# Mutational analysis of a minibinder against a Zn-dependent protease

The target was a Zn-dependent protease from unclassified Spartobacteria, or possibly one domain of it.

Target sequence: MKFDGDINAPFSHLLRLAEDELLDTLTALPAEICETLRSVPVILEEFPSPEALDDGIADDQLGVFEGGTTADSGIPQPPRIVLWLGNLWDMCEADEAAYREEVRVTLLHEFGHFLGWDEADLFDRGLE

Starting binder sequence: MKIYELKDEDVDDDEVFDFVYESIERIVEKLGNVESVEIKVVEDDKYIYVYVRIKVKNDDDDDDYYLVYEFDKDSKGPSRKLILFR

Co-folded model of the target and the binder:
Amino acid sequence: MKFDGDINAPFSHLLRLAEDELLDTLTALPAEICETLRSVPVILEEFPSPEALDDGIADDQLGVFEGGTTADSGIPQPPRIVLWLGNLWDMCEADEAAYREEVRVTLLHEFGHFLGWDEADLFDRGLE
Amino acid sequence: MKIYELKDEDVDDDEVFDFVYESIERIVEKLGNVESVEIKVVEDDKYIYVYVRIKVKNDDDDDDYYLVYEFDKDSKGPSRKLILFR
């Protein structure tokens, strides 16, 4: 089933595309970076839950990193990344190629936070 | 390549399994050198959870990829996916 250009594409389709992109990204990264990223759960959801909204997540937010960074070994909360695929699809106006690129960029942006990179570091790597 | 399947016999939902098997098939194709795939299905009142472990054989190391799919029992569609690669 083809959904390119379909703003009402089902979440299962968005999920499939994001899964493919995550795998492509992991296989393209330097081995050390890839090993570190593999230690962080990535959670794929369509839109922020009511609970997330209550916690301060914007309704159009693309992703978040939560928990301790590699630099903060004493943080009790385990790290995780969340991507909101419906918001990514909406931002990309149902363009599948742009969506896959934004999934990759958003993932690596949030992963940069896990690595302890500040916004200047992320900007220098093209992850804004 | 060896593929192993473990099921909770109380869960019989073709749409859930079709989605998961299609996803696994694509992952196995992209990863290559997949030694085994283990699948466990668990459910509660609202959701069906499908836990997948994919083992990839490398020369020096074995790699595990862990996936958890969450399907809403009312809609039978995926509601969340957790990806943990180790």
């Amino acid at each position: 089933m083809k959904f390119d250009g379909d703003i009402n594409a089902p979440f299962s389709h968005l999920l499939r595309l994001a899964e493919d992109e995550l795998l492509d990204t992991l296989t393209a990264l330097p081995a050390e970076i890839c090993e570190t990223l593999r230690s962080v759960p990535v959670i794929l959801e369509e839109f922020p839950s009511p609970e997330a909204l209550d916690d301060g997540i914007a309704d159009d937010q693309l992703g978040v990193f939560e928990g301790g960074t590699t630099a903060d070994s004493g943080i009790p909360q385990p790290p995780r990344i969340v991507l909101w695929l419906g918001n990514l699809w909406d931002m990309c106006e149902a363009d599948e190629a742009a969506y896959r690129e934004e999934v990759r960029v958003t993932l690596l942006h949030e992963f940069g936070h896990f690595l302890g990179w500040d916004e200047a570091d992320l900007f220098d790597r093209g992850l804004e | 390549m060896k593929i192993y399947e473990l099921k909770d016999e109380d869960v019989d939902d073709d749409e859930v399994f079709d989605f998961v098997y299609e996803s696994i098939e694509r992952i196995v194709e992209k990863l290559g050198n997949v030694e085994s795939v283990e699948i466990k299905v668990v459910e509660d009142d609202k959701y069906i959870y499908v836990y997948v472990r994919i083992k990839v054989k490398n020369d020096d190391d074995d790699d595990d990829y862990y996936l958890v799919y969450e399907f809403d029992k009312d809609s039978k569609g995926p509601s969340r996916k957790l990806i943990l690669f180790r």

All structures and changes in binding were predicted by computation, and none was checked experimentally.

## 1. Arg26Asp and Arg80Tyr

After the binder mutations Arg26Asp and Arg80Tyr, predicted affinity was lower than for the starting design, which remained the baseline. In binder helix 1, Asp26 formed a salt bridge with target Arg16, replacing one with target Asp20. In binder strand 5, Tyr80 lay against target Glu45 but lost arginine's salt bridge to it and its contact with target Ile43. Either mutation could have been responsible.

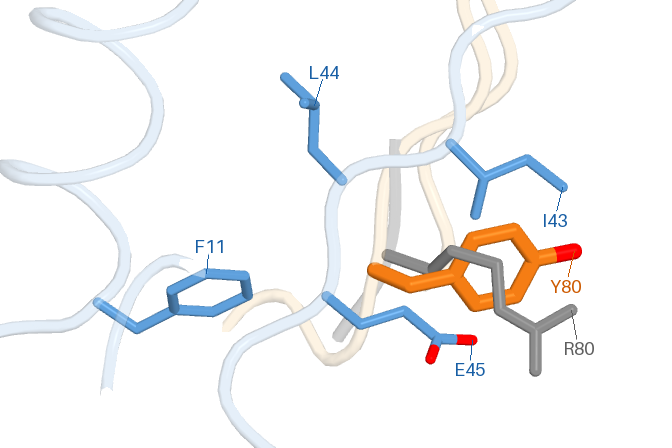
Arg80Tyr, with the old side chain in gray, the new in orange, and target Phe11, Ile43, Leu44 and Glu45 in blue. Each close-up shows one of several predicted models, with close polar atoms joined by dashes; some don't hold up in repeat predictions, and the text doesn't count them.

## 2. Glu22Tyr, Asp63Ser and Ile83Arg

As modelled, Glu22Tyr, Asp63Ser and Ile83Arg appeared to compromise binding. The first two removed salt bridges to target Arg16 and Arg38, respectively. Arg83 lost the backbone hydrogen bond to target Val42, suggesting that pairing between the binder and target strands had loosened.

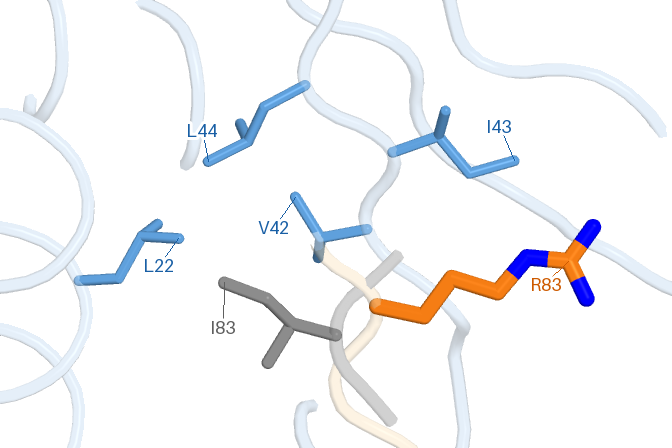
Ile83Arg beside target Leu22, Val42, Ile43 and Leu44.

## 3. Lys81Pro and Arg86Ala

In silico, Lys81Pro with Arg86Ala was expected to lower affinity greatly. Pro81 kept a backbone hydrogen bond to target Leu44 but lost the salt bridge to target Glu19, and binder Arg80 left target Ile43. Since position 86 made little contact in either form, distortion of strand 5 by proline was a plausible cause.

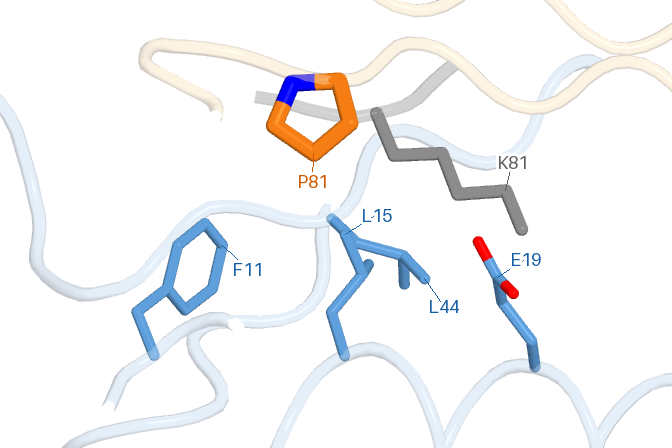
Lys81Pro among target Phe11, Leu15, Glu19 and Leu44.

## 4. Pro78Val and Lys81Gly

After Pro78Val and Lys81Gly, predicted affinity was higher, and this design became the baseline. In the loop before strand 5, Val78 retained proline's contacts with target Ser12 and Leu15. Gly81 kept only the backbone bond to target Leu44, while binder Tyr69 settled against target Leu15 and Glu19, and binder Ile83 against the same glutamate. Removing lysine may have made room for these neighbours, although neither mutation was tested alone.

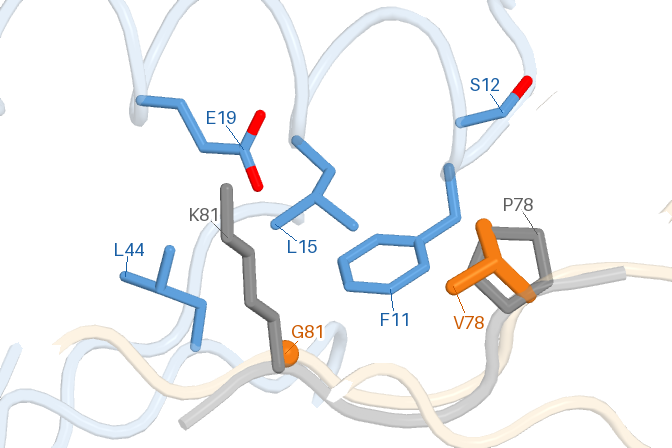
Lys81Gly and Pro78Val with target Phe11, Ser12, Leu15, Glu19 and Leu44.

## 5. Arg80Ile and Leu84Tyr

According to the predictions, Arg80Ile and Leu84Tyr appeared to compromise binding severely. Ile80 only grazed the target strand, giving up the packing on target Ile43 and the salt bridge to target Glu45. Leu84 had covered target Ser39, Val40 and Pro41, whereas tyrosine reached only the proline. Strand 5 thus lost contact at two points, which may explain the large effect.

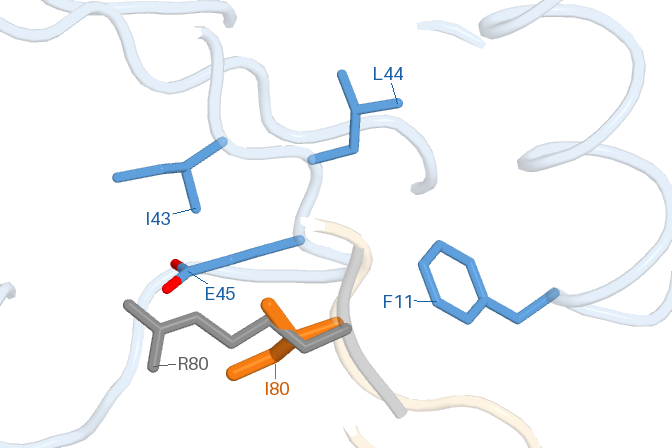
Arg80Ile opposite target Phe11, Ile43, Leu44 and Glu45.

## 6. Phe19Tyr, Gly81Asn and Leu84Tyr

In silico, Phe19Tyr, Gly81Asn and Leu84Tyr were expected to reduce affinity sharply. Tyr19 added contact with target Ile7, and Asn81 hydrogen-bonded to target Glu19. However, binder Tyr69, Arg80 and Ile83 each lost a hydrophobic partner, and Tyr84 again met only target Pro41. The recurrence of Tyr84 made it a suspect without isolating its effect.

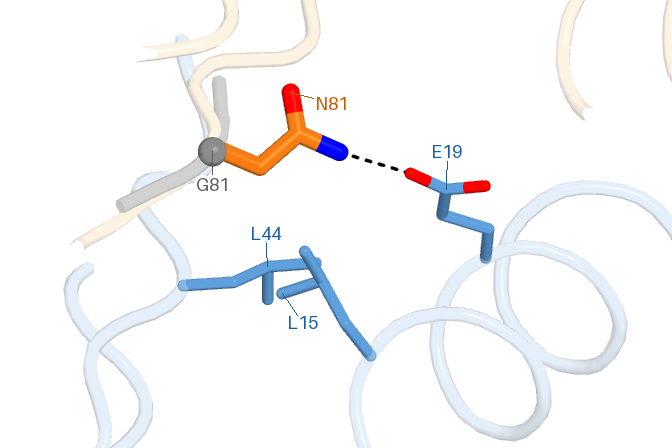
Gly81Asn near target Leu15, Glu19 and Leu44.

## 7. Ile27Val, Lys30Arg and Ile83Tyr

After Ile27Val, Lys30Arg and Ile83Tyr, computed affinity was about the same, so the baseline was retained. Val27 still touched target Leu23, and Arg30 paired with target Asp20 as well as Asp24. Tyr83 preserved the backbone bond to target Val42 and added a hydrogen bond to target Glu19. Packing lost by binder Tyr69, Leu82 and Leu84 may have offset these gains.

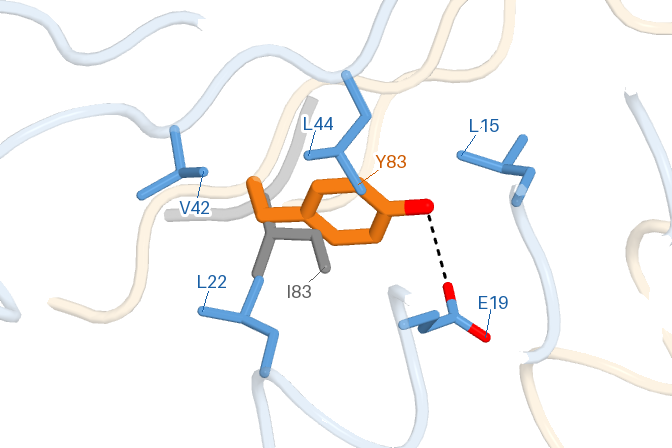
Ile83Tyr among target Leu15, Glu19, Leu22, Val42 and Leu44.

## 8. Ser79Asp and Phe85Met

As modelled, Ser79Asp and Phe85Met appeared neutral and were not kept. Position 79 remained at the fringe of the interface. The flexible Met85 reached target Leu26 and Cys34 in addition to Arg38, but the wider contact brought no evident benefit.

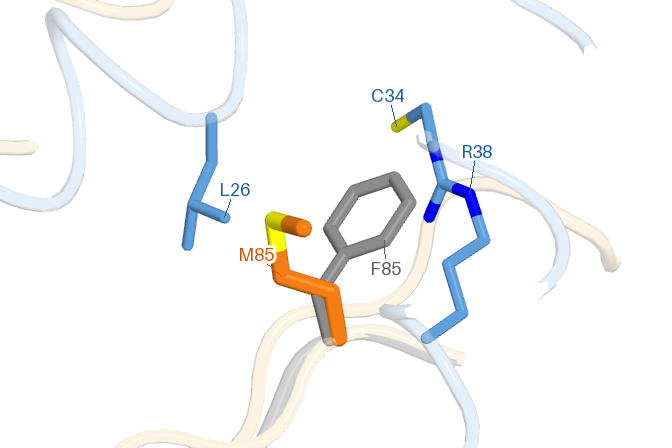
Phe85Met beside target Leu26, Cys34 and Arg38.

## 9. Arg26Glu and Arg80Met

In silico, Arg26Glu with Arg80Met was not expected to alter affinity appreciably, and the baseline stood. Glu26 exchanged salt bridges with target Glu19 and Asp20 for one with target Arg16. Met80 lost the bridge to target Glu45 but, unlike tyrosine or isoleucine, stayed against target Ile43. That nonpolar contact may therefore have mattered more than the charge.

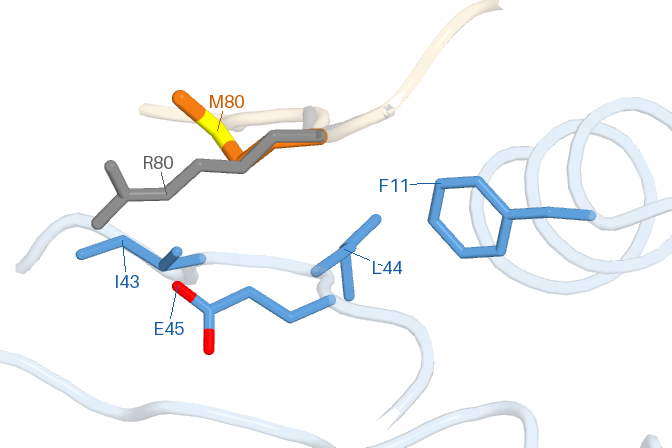
Arg80Met opposite target Phe11, Ile43, Leu44 and Glu45.

## 10. Glu22Arg and Leu84Trp

After Glu22Arg and Leu84Trp, predicted affinity was essentially unchanged, and neither was adopted. Charge reversal at position 22 removed the salt bridge to target Arg16, suggesting that it was dispensable. Like tyrosine, Trp84 packed only against target Pro41, but it also hydrogen-bonded to the backbone of target Arg38, perhaps in compensation.

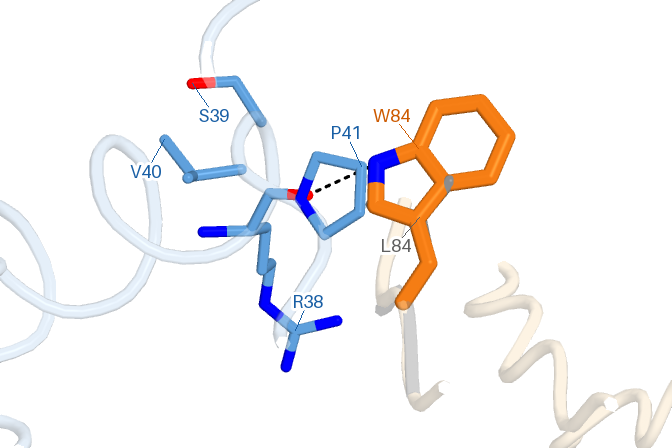
Leu84Trp over target Arg38, Ser39, Val40 and Pro41.

## 11. Leu84Trp, Phe85Trp and Arg86Asp

According to the predictions, Leu84Trp, Phe85Trp and Arg86Asp appeared neutral, leaving the baseline in place. Trp85 added packing on target Leu26 and Leu37 and a backbone bond to target Ser39, while position 86 gained a backbone hydrogen bond to target Arg38. Set against this, Trp84 covered less than leucine had, and binder Ile83 shifted from target Glu19 and Leu44 towards target Leu23.

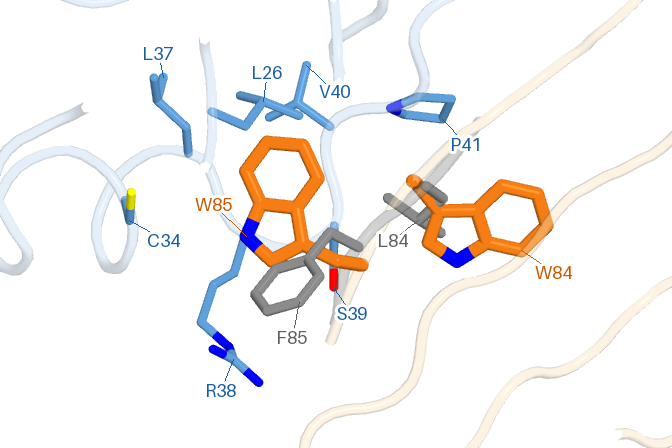
Phe85Trp and Leu84Trp with target Leu26, Cys34 and Leu37 through Pro41.

## 12. Ser23Tyr and Phe85Trp

In silico, Ser23Tyr and Phe85Trp were expected to lower affinity. Ser23 had scarcely touched the target, whereas Tyr23 packed and hydrogen-bonded with target Arg16 and Glu19. Trp85 added target Leu26 and Cys34. These gains did not explain the decline, although the earlier tolerance of Trp85 pointed tentatively to Tyr23.

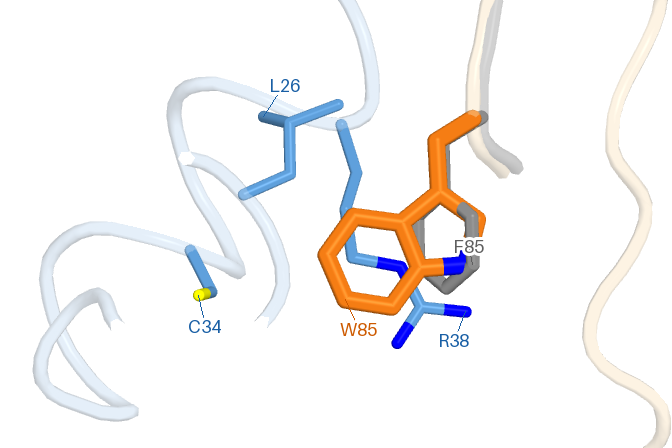
Phe85Trp beside target Leu26, Cys34 and Arg38.

## 13. Arg26Ile and Val78Ala

After Arg26Ile and Val78Ala, computed affinity was lower. The nonpolar Ile26 could not maintain salt bridges to target Glu19 and Asp20, and the smaller Ala78 traded target Leu15 for Phe11. Either the lost polar contacts or the reduced cover of that leucine could have contributed.

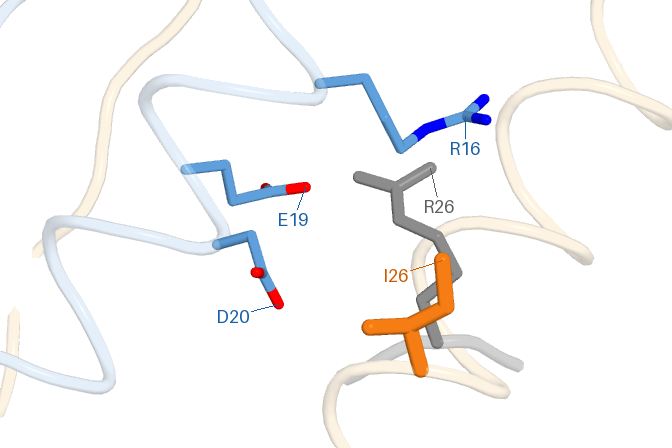
Arg26Ile facing target Arg16, Glu19 and Asp20.

## 14. Arg26Asn and Gly81Phe

As modelled, Arg26Asn and Gly81Phe appeared neutral and were not retained. Asn26 replaced arginine's salt bridges with a hydrogen bond to target Asp20. Phe81 rested on target Leu15, Glu19 and Leu44, while binder Tyr69 and Ile83 lost contacts on that patch. The ring seemed to substitute for its neighbours' packing.

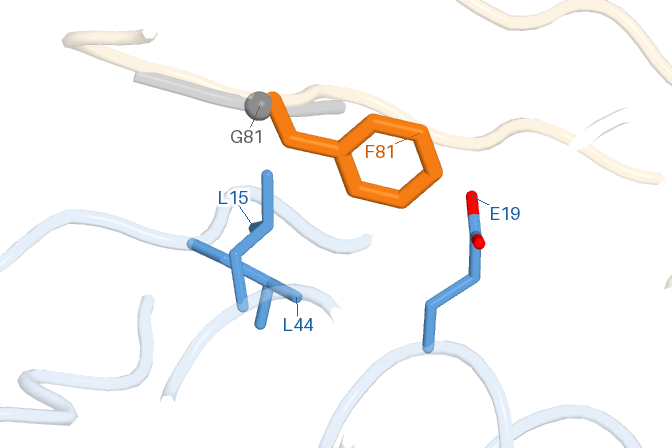
Gly81Phe near target Leu15, Glu19 and Leu44.

## 15. Ser79Thr, Phe85Ile and Arg86Gln

In silico, Ser79Thr, Phe85Ile and Arg86Gln were expected to raise affinity, and all three entered the baseline. Ile85 reached target Leu26 as well as Arg38, whereas Thr79 remained peripheral and Gln86 had no stable target partner. Methionine and tryptophan had also reached that leucine, so this contact alone was an insufficient explanation. The strand preference of β-branched threonine and isoleucine may have helped, as may removing a positive charge near target Arg38.

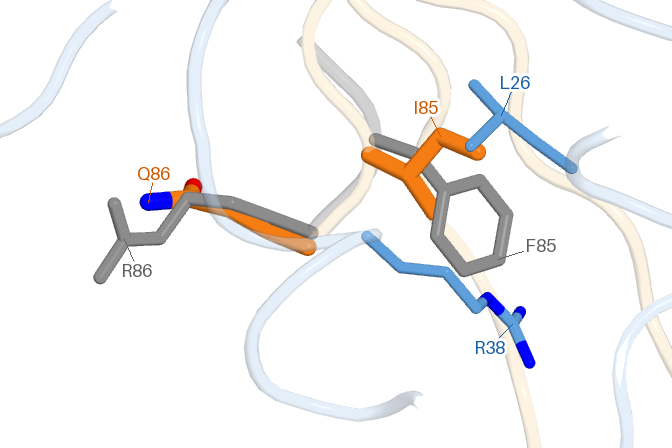
Phe85Ile and Arg86Gln with target Leu26 and Arg38.

## 16. Ile27Leu and Val78Ser

After Ile27Leu and Val78Ser, predicted affinity was far below that of the new baseline. Leu27 only brushed target Leu23, against which isoleucine had packed, and the polar Ser78 left target Ser12 and Leu15. Binder Leu84 also lost target Ser39 and Val40, suggesting a loosening across the interface.

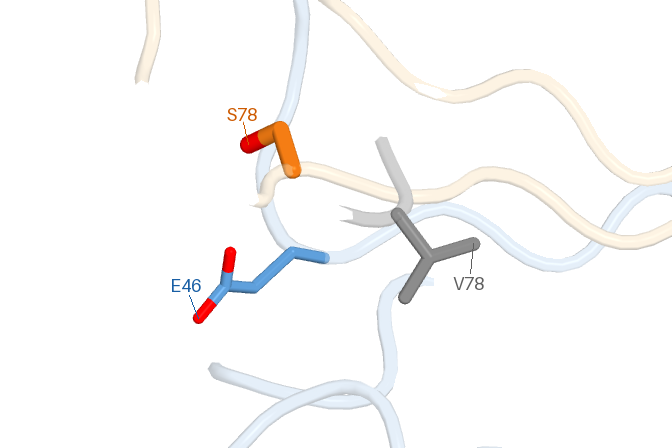
Val78Ser and target Glu46, with the previous binder superimposed on the new pose.

## 17. Phe19Tyr, Ile27Glu and Leu82Ile

According to the predictions, Phe19Tyr, Ile27Glu and Leu82Ile appeared to compromise binding severely. In the baseline, Phe19 had touched target Ser12, Ile27 target Leu23, and Leu82 target Pro41 and Ile43. The variant could not be placed reliably, so its contacts were unknown. A penalty for setting a charge against target Leu23 was plausible but conjectural.

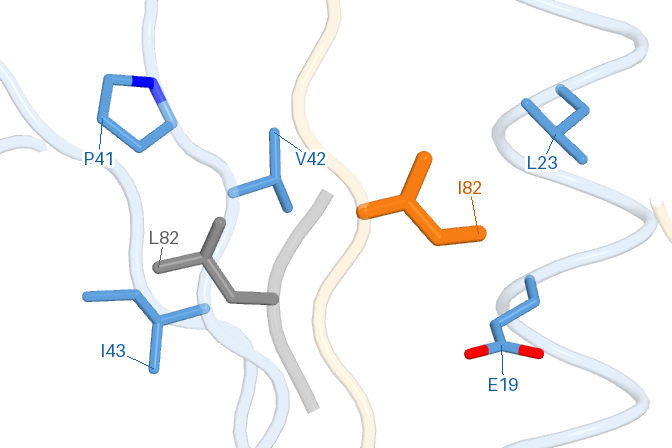
Leu82Ile, with the variant superimposed on the earlier pose beside target Glu19, Leu23, Pro41, Val42 and Ile43.

## 18. Ser23Tyr and Leu82Phe

In silico, Ser23Tyr and Leu82Phe were expected to lower affinity. Phe82 kept leucine's contacts with target Pro41 and Ile43, and Tyr23 again engaged target Arg16 and Glu19. The contacts offered no clear cause, but both designs carrying Tyr23 had declined, perhaps because covering charged residues with a ring was costly.

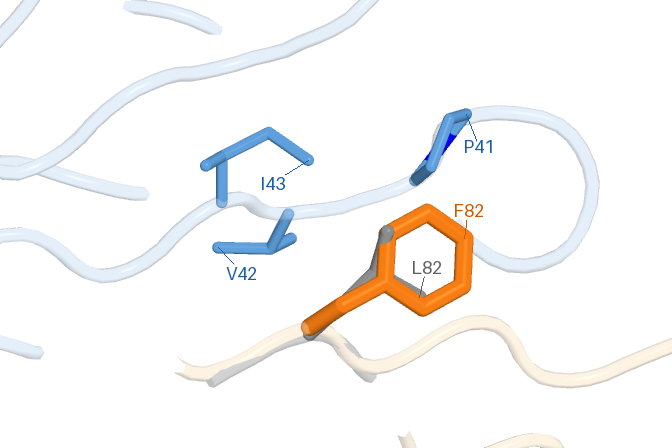
Leu82Phe over target Pro41, Val42 and Ile43.

## The final design and the target's preferences

The best design came from step 15 and carried Pro78Val, Ser79Thr, Lys81Gly, Phe85Ile and Arg86Gln. It was predicted to bind far better than the starting design, through a confidently modelled interface.

Final binder sequence: MKIYELKDEDVDDDEVFDFVYESIERIVEKLGNVESVEIKVVEDDKYIYVYVRIKVKNDDDDDDYYLVYEFDKDSKGVTRGLILIQ

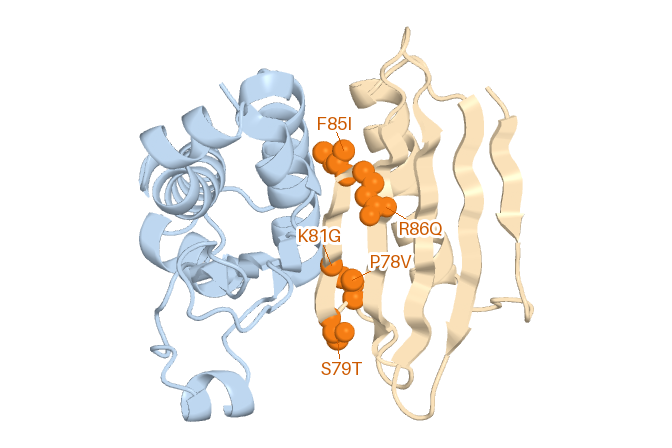
The final complex, with the target in pale blue, the binder in pale orange and side chains that differ from the start as orange spheres.

The predictions favored a binder strand paired through the backbone of positions 81 and 83 with target Leu44 and Val42. Glycine at 81 appeared to let binder Tyr69 and Ile83 close around target Glu19, although phenylalanine was tolerated. The preferred side chains nearby were aliphatic: Val78 on target Leu15, Leu82 and Leu84 around target Pro41, and Ile85 on target Leu26 and Arg38. Position 80 suited a long, flexible residue, arginine or methionine, able to reach target Ile43.

On the binder helix, the predictions favored isoleucine or valine at 27 against target Leu23, a basic residue at 30 beside target Asp24, and a polar residue such as arginine at 26. They disfavored designs with proline or asparagine at 81, arginine at 83, tyrosine at 19, 23 or 84, tyrosine or isoleucine at 80, alanine or serine at 78, aspartate or isoleucine at 26, and leucine or glutamate at 27. Because every mutation was made alongside others, these preferences for individual positions remain inferences.